The starting design was a 64-residue minibinder with three helices, modelled against a transmembrane protein from Burkholderiales. The target sequence may cover just one domain of that protein.

The target: MSLRPVVCAWVAGLSALAAACAPSLDWREVRPDEAGLMMLMPCKPEQRTRQLVLVGRPVQMRVLGCTADGTTWGLSTADLADPALVGPALAELRAARRLNLDGTETAVKAAQVGGMTPQAQAVRFSLAGKLPDGTSLTDQSLLFAHGTRVFHAAALGGKPSAQELETFFDGLKLQK

The starting binder: MKEEVKEFIKEREENKDFSPIEHVHLAIIAGGVGRELLALYAKFLKEKEKDPNYKEAFLKELDS

Backbone model:
């Protein structure tokens, strides 16, 4: 009889732990138009196309993003049409993010995306930054290339878990 | 600069599904916008979007 109260307590505690470990977000496959990329997003993204200047050249930047639990998950991508511009473009995108957030890169390592073009400027980094109003936030960024197309995937703001970041960044796959 | 801010205001007016802060985050993700312009856009969204007369005055301020 004394073992039944202990078993009930363990079962109840185990049930509470199982509930705490439930899947947090509903990750879905997203394929940005004409980019040759499959990615996982924790919410339904909106797509926009914006014309901007990158490496002194007008480009059409395709932008996807959605917000879940205070984190904005996103991708921007453009075709540079010139392989010589890919490295400089990746470097410019990295510098622009640091300047936009007035931030400090806190971790830097080589990018690892299945199917990516080898590129010295392909990088993953964390950025401790500030919005213009002084609010602190973290940017988790991944810059990579495929052919003449550059990609900037990011998780911006909020407090994403290590597993959510792994799902997002390790879920990026380029197609042949 | 003023034309880029007008474009952001237009995007906000056309799509209210995102909150003002989410629009700022999407501008950061998109790139091509410097920190000064981003600050002006965030200021517009946070403080004055709901005042129709502020929009015109704010755009005039950008010209100065």
């Amino acid at each position: 009889m004394s073992l039944r109260p202990v078993v009930c307590a363990w079962v109840a505690g185990l049930s509470a732990l199982a509930a705490a470990c439930a899947p947090s977000l509903d990750w879905r496959e997203v394929r940005p138009d004409e980019a040759g990329l499959m990615m996982l997003m924790p919410c339904k993204p909106e797509q926009r196309t914006r014309q901007l200047v990158l490496v002194g050249r007008p480009v059409q930047m395709r932008v996807l993003g959605c917000t879940a639990d205070g984190t904005t998950w996103g991708l921007s991508t453009a075709d540079l049409a010139d392989p010589a511009l890919v490295g400089p473009a990746l470097a410019e995108l990295r510098a622009a993010r640091r300047l936009n957030l007035d931030g400090t890169e806190t971790a830097v390592k080589a990018a690892q995306v299945g199917g990516m073009t080898p590129q010295a400027q392909a990088v993953r980094f964390s950025l401790a930054g500030k919005l213009p109003d002084g609010t602190s936030l973290t940017d988790q960024s991944l810059l990579f290339a495929h052919g003449t197309r550059v990609f900037h995937a990011a998780a911006l703001g909020g407090k994403p878990s290590a597993q959510e970041l792994e799902t997002f960044f390790d879920g990026l796959k380029l197609q042949k | 600069m003023k034309e880029e801010v007008k474009e952001f205001i237009k995007e906000r007016e056309e799509n209210k599904d995102f909150s003002p802060i989410e629009h700022v985050h999407l501008a950061i993700i998109a790139g091509g916008v410097g920190r000064e312009l981003l600050a002006l856009y965030a200021k517009f969204l946070k403080e004055k979007e709901k005042d129709p007369n502020y929009k015109e005055a704010f755009l005039k301020e950008l010209d100065s």

All the structures and binding effects described here were computed, and none was measured.

The binder's second helix lay across the target's strands. From there, His25 hydrogen-bonded to the target's Thr72, while Leu26, Ile29 and Ala30 rested on the target's Gly65, Gly74 and Val63, respectively. The binder's Ile28 reached a target helix at Arg97 and Leu101. From the third helix, Arg35 met the end of that target helix and the nearby loops, and from the first, Phe8 leaned on the target's Arg50. This was the first template, meaning the best design so far, on which each new swap was made and against which it was judged.

The first design put lysine in place of Arg35, and predicted binding held. Arginine had hydrogen-bonded to the target's backbone at Asn100, Lys130 and Leu131. Lysine gave up those side-chain bonds, kept its own backbone bond to Asn100 and formed a salt bridge with the target's Asp102. One kind of polar contact may have paid for the other. The template kept its arginine.

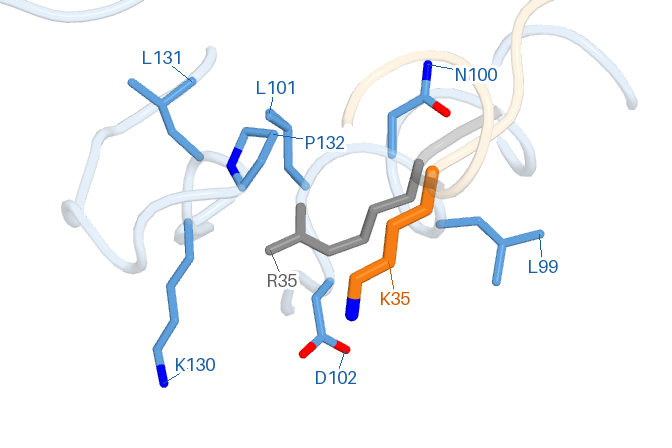
Lysine in place of Arg35 near the target's Asn100, Asp102 and Lys130, with the old side chain gray, the new one orange and target residues blue. In every panel, a dashed line is a polar contact in that particular model; the text goes by what most predictions agree on, which may be fewer bonds.

The variant with tryptophan in place of Leu26 was predicted to bind more strongly. Leucine had rested on the target's Gly65, whereas tryptophan spread across Glu46, Arg48, Val63 and Leu64 as well. A glycine leaves open space on the face of a strand, and a broad, flat ring probably covered that area better. The binder's Asn15 lost its hydrogen bond to the target's Glu46, but this design became the template.

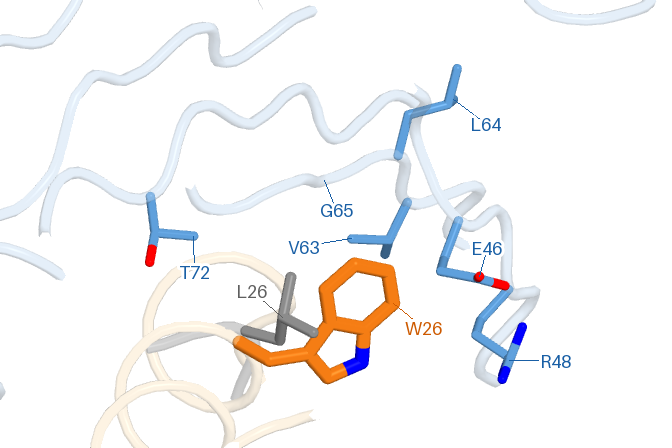
Tryptophan in place of Leu26, with the target's Glu46, Arg48, Val63 and Gly65.

Arginine in place of Glu4 left binding about unchanged, according to the prediction. Neither side chain at this first-helix position made lasting contact with the target, which may be why reversing the charge mattered so little here. Glu4 stayed.

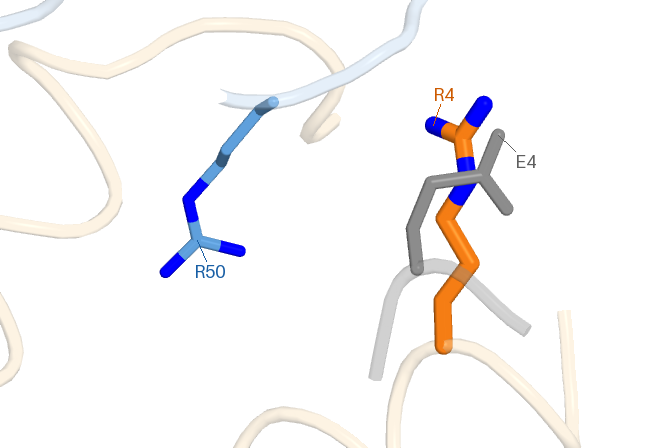
Arginine in place of Glu4, shown with the target's Arg50.

Next came leucine in place of His25, and predicted binding worsened sharply. Histidine had hydrogen-bonded to the target's Thr72 and nestled against both Thr72 and Leu156. The variant could not be placed reliably on the target, so its contacts were unknown. Leucine has neither a flat ring nor a side-chain hydrogen-bonding group, and the site may have needed either or both. The template was unchanged.

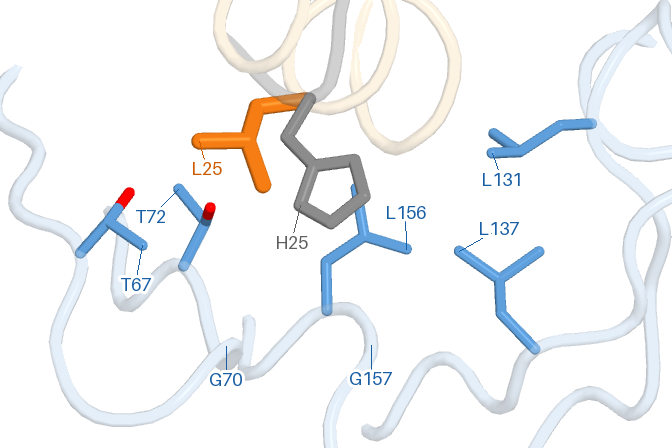
Leucine in place of His25, laid onto the template's pose beside the target's Thr72, Leu137 and Leu156.

A design with leucine in place of Phe8 and threonine in place of Gly34 was expected to bind more strongly. Leucine only grazed the target's Arg50, where phenylalanine had leaned, and threonine, in the loop after the second helix, skimmed the target's Asn100 as glycine had. The binder's Leu38 shifted from the target's Pro132 to Asn100. Meanwhile Ile28 lost touch with the target's Leu101, and Arg35 lost the bond from its own backbone to Asn100. These contacts did not explain the gain, and neither swap could be credited alone. Both entered the template.

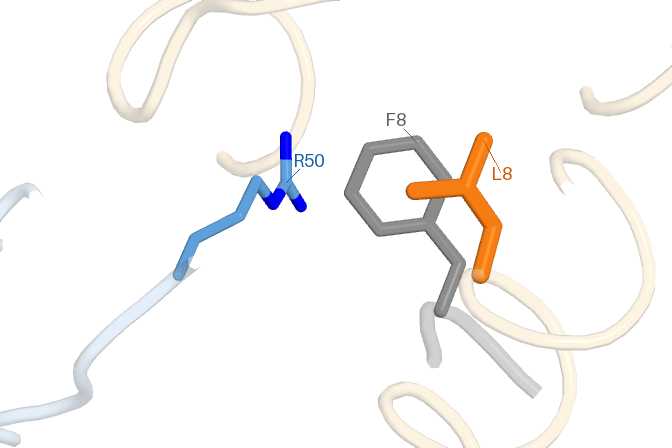
Leucine in place of Phe8, beside the target's Arg50.

By the computed estimate, tyrosine in place of Gly31 weakened binding. This loop position kept its backbone hydrogen bond to the target's Arg50. The new ring also pressed against the target's Ser76, Leu93, Ala96 and His152, hydrogen-bonding to His152 and the backbone of Leu93. However, the binder's Ile29 moved off the target's Gly74 and Leu156 and onto Val63. Making room for the ring may have unseated the second helix, or the loop may have needed glycine's flexibility. Gly31 stayed.

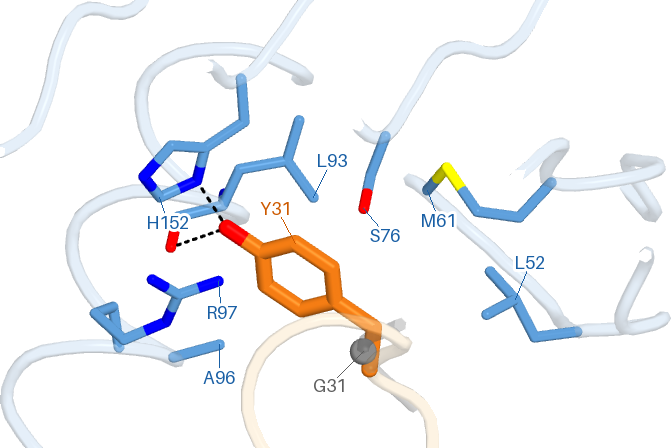
Tyrosine in place of Gly31, among the target's Ser76, Leu93, Ala96 and His152.

With lysine in place of Glu11 and aspartate in place of Arg35, predicted binding fell steeply. Glu11, in the first helix, had formed a salt bridge with the target's Arg50, and Arg35 had lain against the target's Asp102. No dependable model of the complex emerged. Each swap would have set like charges side by side in the old arrangement, a plausible cause, though their shares could not be separated. Neither was kept.

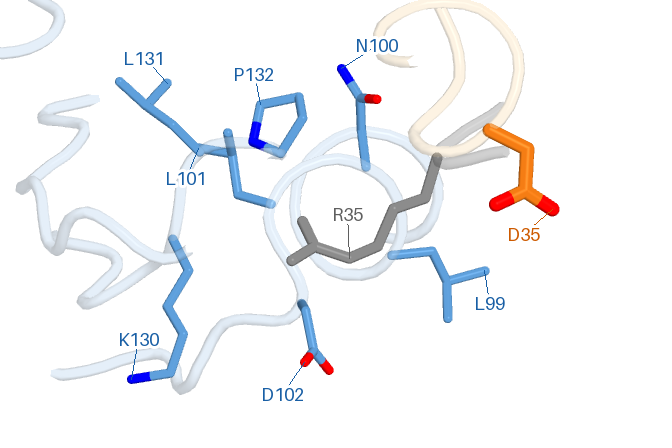
Aspartate in place of Arg35, shown with the target's Asn100, Asp102 and Lys130.

The design carrying leucine in place of Ile28 was predicted to bind about as strongly as the template. Its backbone still hydrogen-bonded to the target's Arg97, and its side chain stayed on Leu156 while trading Arg97 for Asn100 and Leu101. The second helix picked up other contacts too, including a hydrogen bond from Glu22 to the target's Thr67. The site seemed to accept either of these similarly sized hydrophobic residues, and the template kept isoleucine.

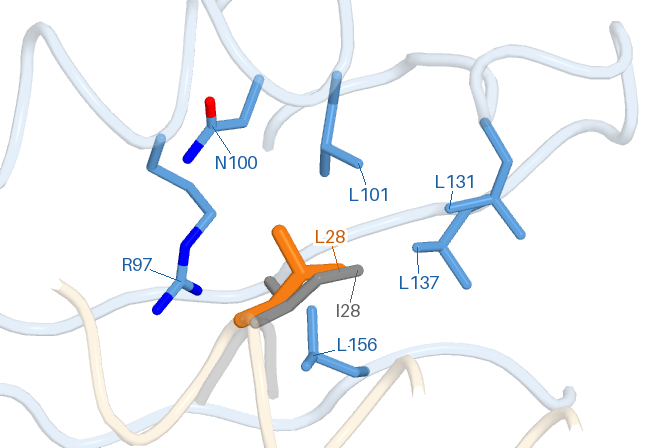
Leucine in place of Ile28, with the target's Arg97, Asn100, Leu101 and Leu156.

The prediction for tyrosine in place of Arg35 was weaker binding. The ring lay against the target's Asn100, Leu101, Asp102, Leu131 and Pro132, but made none of arginine's hydrogen bonds to the target backbone. Lysine had lost those too without an evident cost, but it had offered a salt bridge in return. This suggested that the site preferred a positively charged partner to aromatic bulk. Arg35 remained.

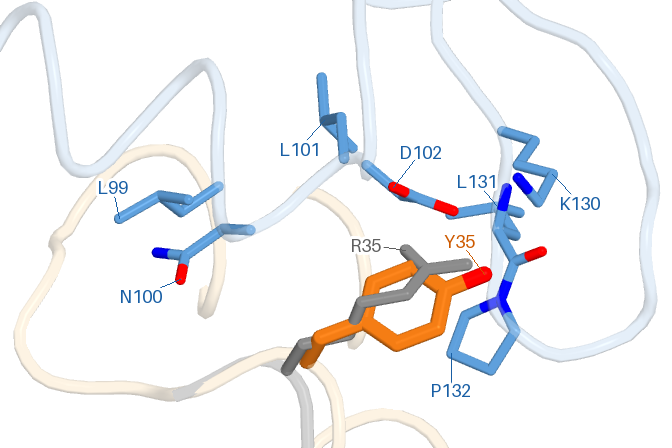
Tyrosine in place of Arg35, near the target's Asn100, Asp102, Leu131 and Pro132.

Another design combined methionine in place of Ala27 with valine in place of Arg35, and computed binding became far worse. Ala27, in the second helix, had made a backbone hydrogen bond to the target's Arg50, while methionine found no stable contact. The short valine only brushed the target's Leu99 and Asn100. The binder's Glu11 and Ala30 also let go of Arg50. Separate parts of the interface had thus loosened, and either swap could have contributed. The template stood.

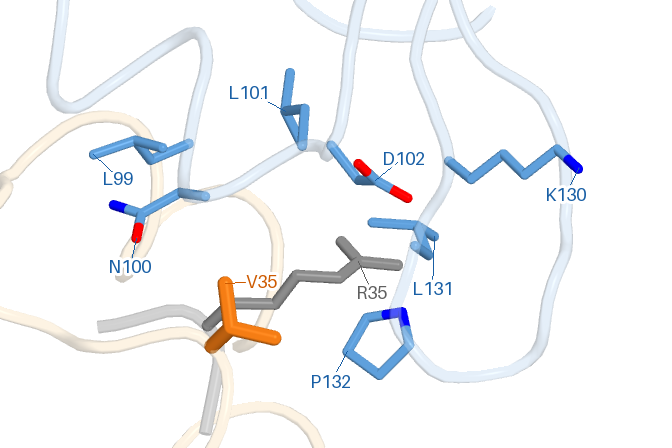
Valine in place of Arg35, with the target's Leu99, Asn100 and Asp102.

The variant with lysine in place of Phe18 was expected to bind more tightly. Phenylalanine, in the loop before the second helix, had made only glancing contact with the target's Glu46 in this template. Lysine formed a salt bridge with it, probably a better use of an acidic neighbor. The gain came even though the binder's Asp17 now sat near that same negative charge and Asn15 lost a hydrogen bond to the target's Arg48. Lys18 joined the template.

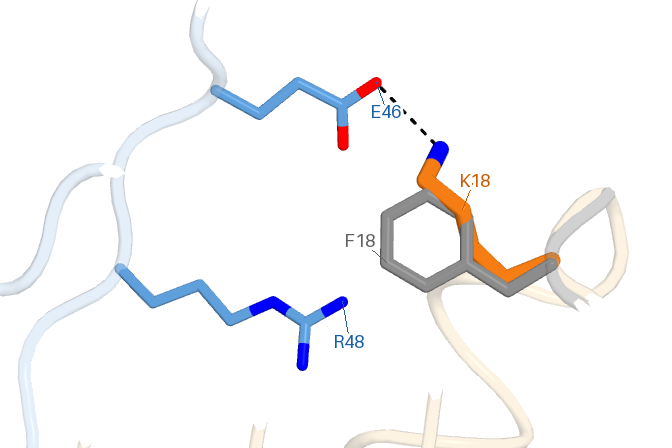
Lysine in place of Phe18, beside the target's Glu46 and Arg48.

In the prediction, glutamine in place of Glu11 together with leucine in place of Ile28 greatly weakened binding. Glu11 had formed salt bridges with the target's Arg48 and Arg50. Neutral glutamine still touched and hydrogen-bonded to Arg50, but could not pair charges. Leu28 made the same contacts as when it had been tolerated alone. That pointed to the lost negative charge as the likelier cause, although the leucine comparison came from an earlier template. Neither swap was carried forward.

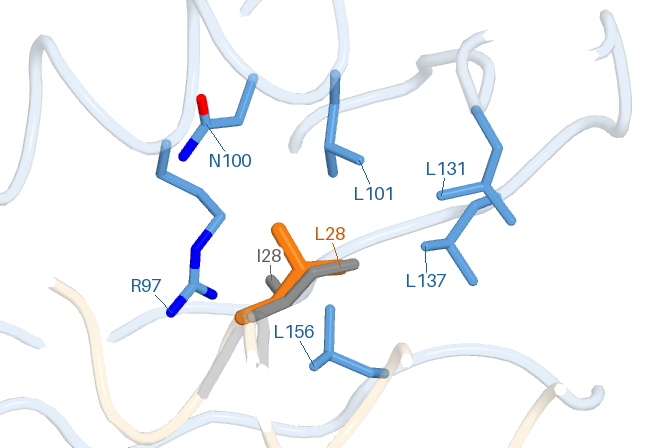
Leucine in place of Ile28 in the paired design, among the target's Arg97, Asn100, Leu101 and Leu156.

Arginine in place of Glu4 returned on the current template, and predicted binding worsened. Glutamate had made no lasting target contact, and arginine just reached the target's Leu52. Elsewhere, the binder's Lys18 came near the target's like-charged Arg48, and Arg35 slipped off the target's Pro132. The local contacts did not explain why a previously neutral swap now hurt, though repulsion involving the newer Lys18 was one possibility. Glu4 stayed.

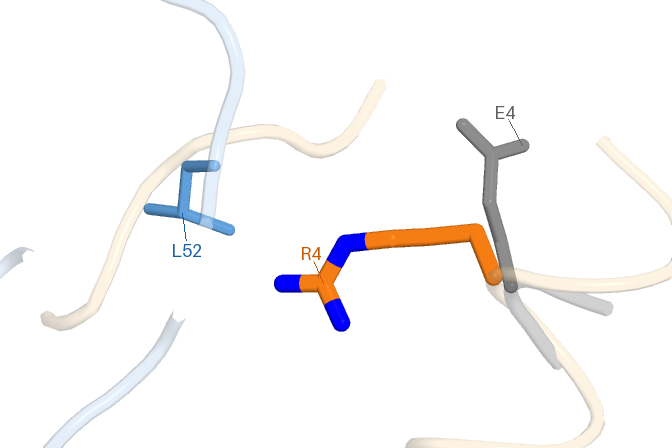
Arginine in place of Glu4, shown with the target's Leu52.

A design with leucine in place of Trp26, restoring the starting residue, was predicted to bind less strongly. Leucine touched the target's Gly65 and Thr72 but gave up tryptophan's contacts with Glu46, Arg48, Val63 and Leu64. The binder's Glu11 also lost its salt bridge to Arg48. This agreed with the earlier swap in the opposite direction and supported the value of a broad ring here. Trp26 remained.

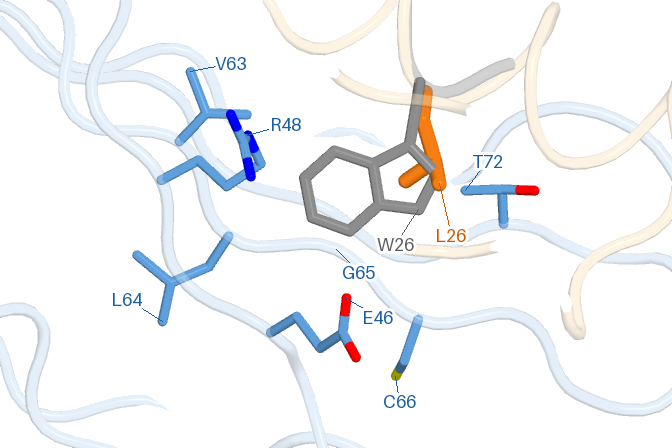
Leucine in place of Trp26, with the target's Glu46, Arg48, Gly65 and Thr72.

The computed effect of methionine in place of Ile29 was weaker binding. Isoleucine had sat on the target's Gly74 and Leu156. Methionine kept Gly74 and reached Val63, Thr72 and Ala154, but left Leu156. A compact, branched side chain may have fitted more snugly than a long, flexible one that costs more to hold still. The template kept Ile29.

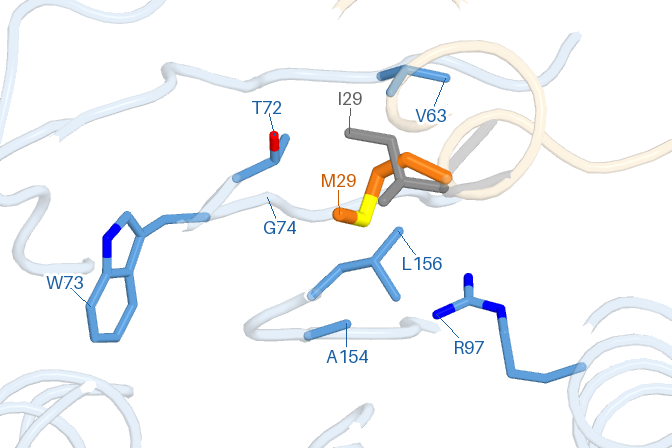
Methionine in place of Ile29, near the target's Val63, Gly74, Ala154 and Leu156.

When tryptophan in place of Ile21 was paired with glutamine in place of Trp26, predicted binding declined. Ile21, early in the second helix, had scarcely reached the target's Leu131, and the new tryptophan settled on Thr67 and Gly70. Gln26 only skimmed the target's Arg48, Thr67 and Thr72. The added ring apparently failed to make up for the one removed, though its own effect was never isolated. Neither swap was kept.

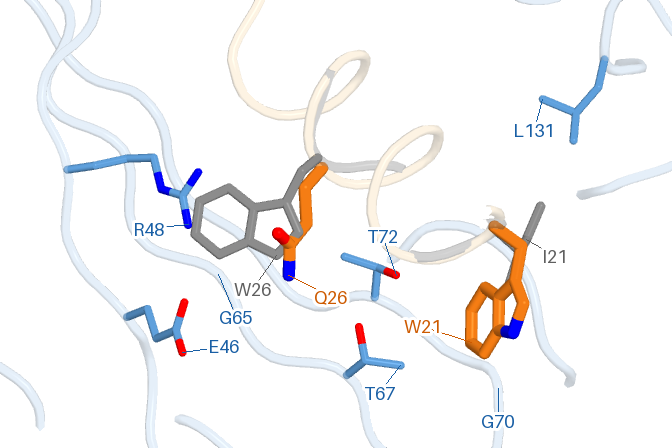
Tryptophan in place of Ile21 and glutamine in place of Trp26, with the target's Arg48, Gly65, Thr67 and Gly70.

The best design overall carried leucine in place of Phe8, lysine in place of Phe18, tryptophan in place of Leu26 and threonine in place of Gly34. It was predicted to bind far better than the start, and its interface was modelled with confidence.

Its sequence: MKEEVKELIKEREENKDKSPIEHVHWAIIAGGVTRELLALYAKFLKEKEKDPNYKEAFLKELDS

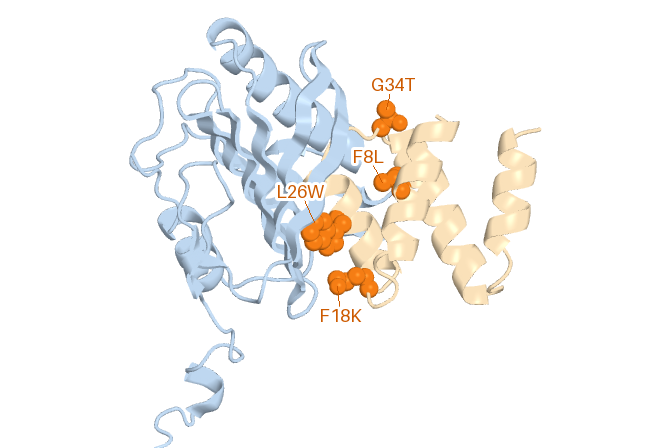
The whole final complex, with the target pale blue, the binder pale orange and the side chains that differ from the start as orange spheres.

Against this target, the predictions favored a helix fitted closely to the strands, with a broad aromatic ring at binder position 26 over the target's Gly65 and a histidine at 25 bonded to the target's Thr72. Branched hydrophobic residues completed that core, with isoleucine preferred to methionine at 29 and either isoleucine or leucine accepted at 28. Around it, they favored matched charges: glutamate at 11 facing the target's Arg48 and Arg50, lysine at 18 facing its Glu46, and arginine or lysine at 35 beside its Asn100 and Asp102. The binder's Leu8 and Thr34 were supported only as a pair.

The predictions argued against shrinking the binder's Trp26, replacing His25 with leucine, crowding Gly31 with a large ring, or removing or reversing the charges at 11 and 35. Arginine at 4 was also disfavored on the final template. Touching more of the target was not enough, since tyrosine at 31 and methionine at 29 both reached new residues while predicted binding fell.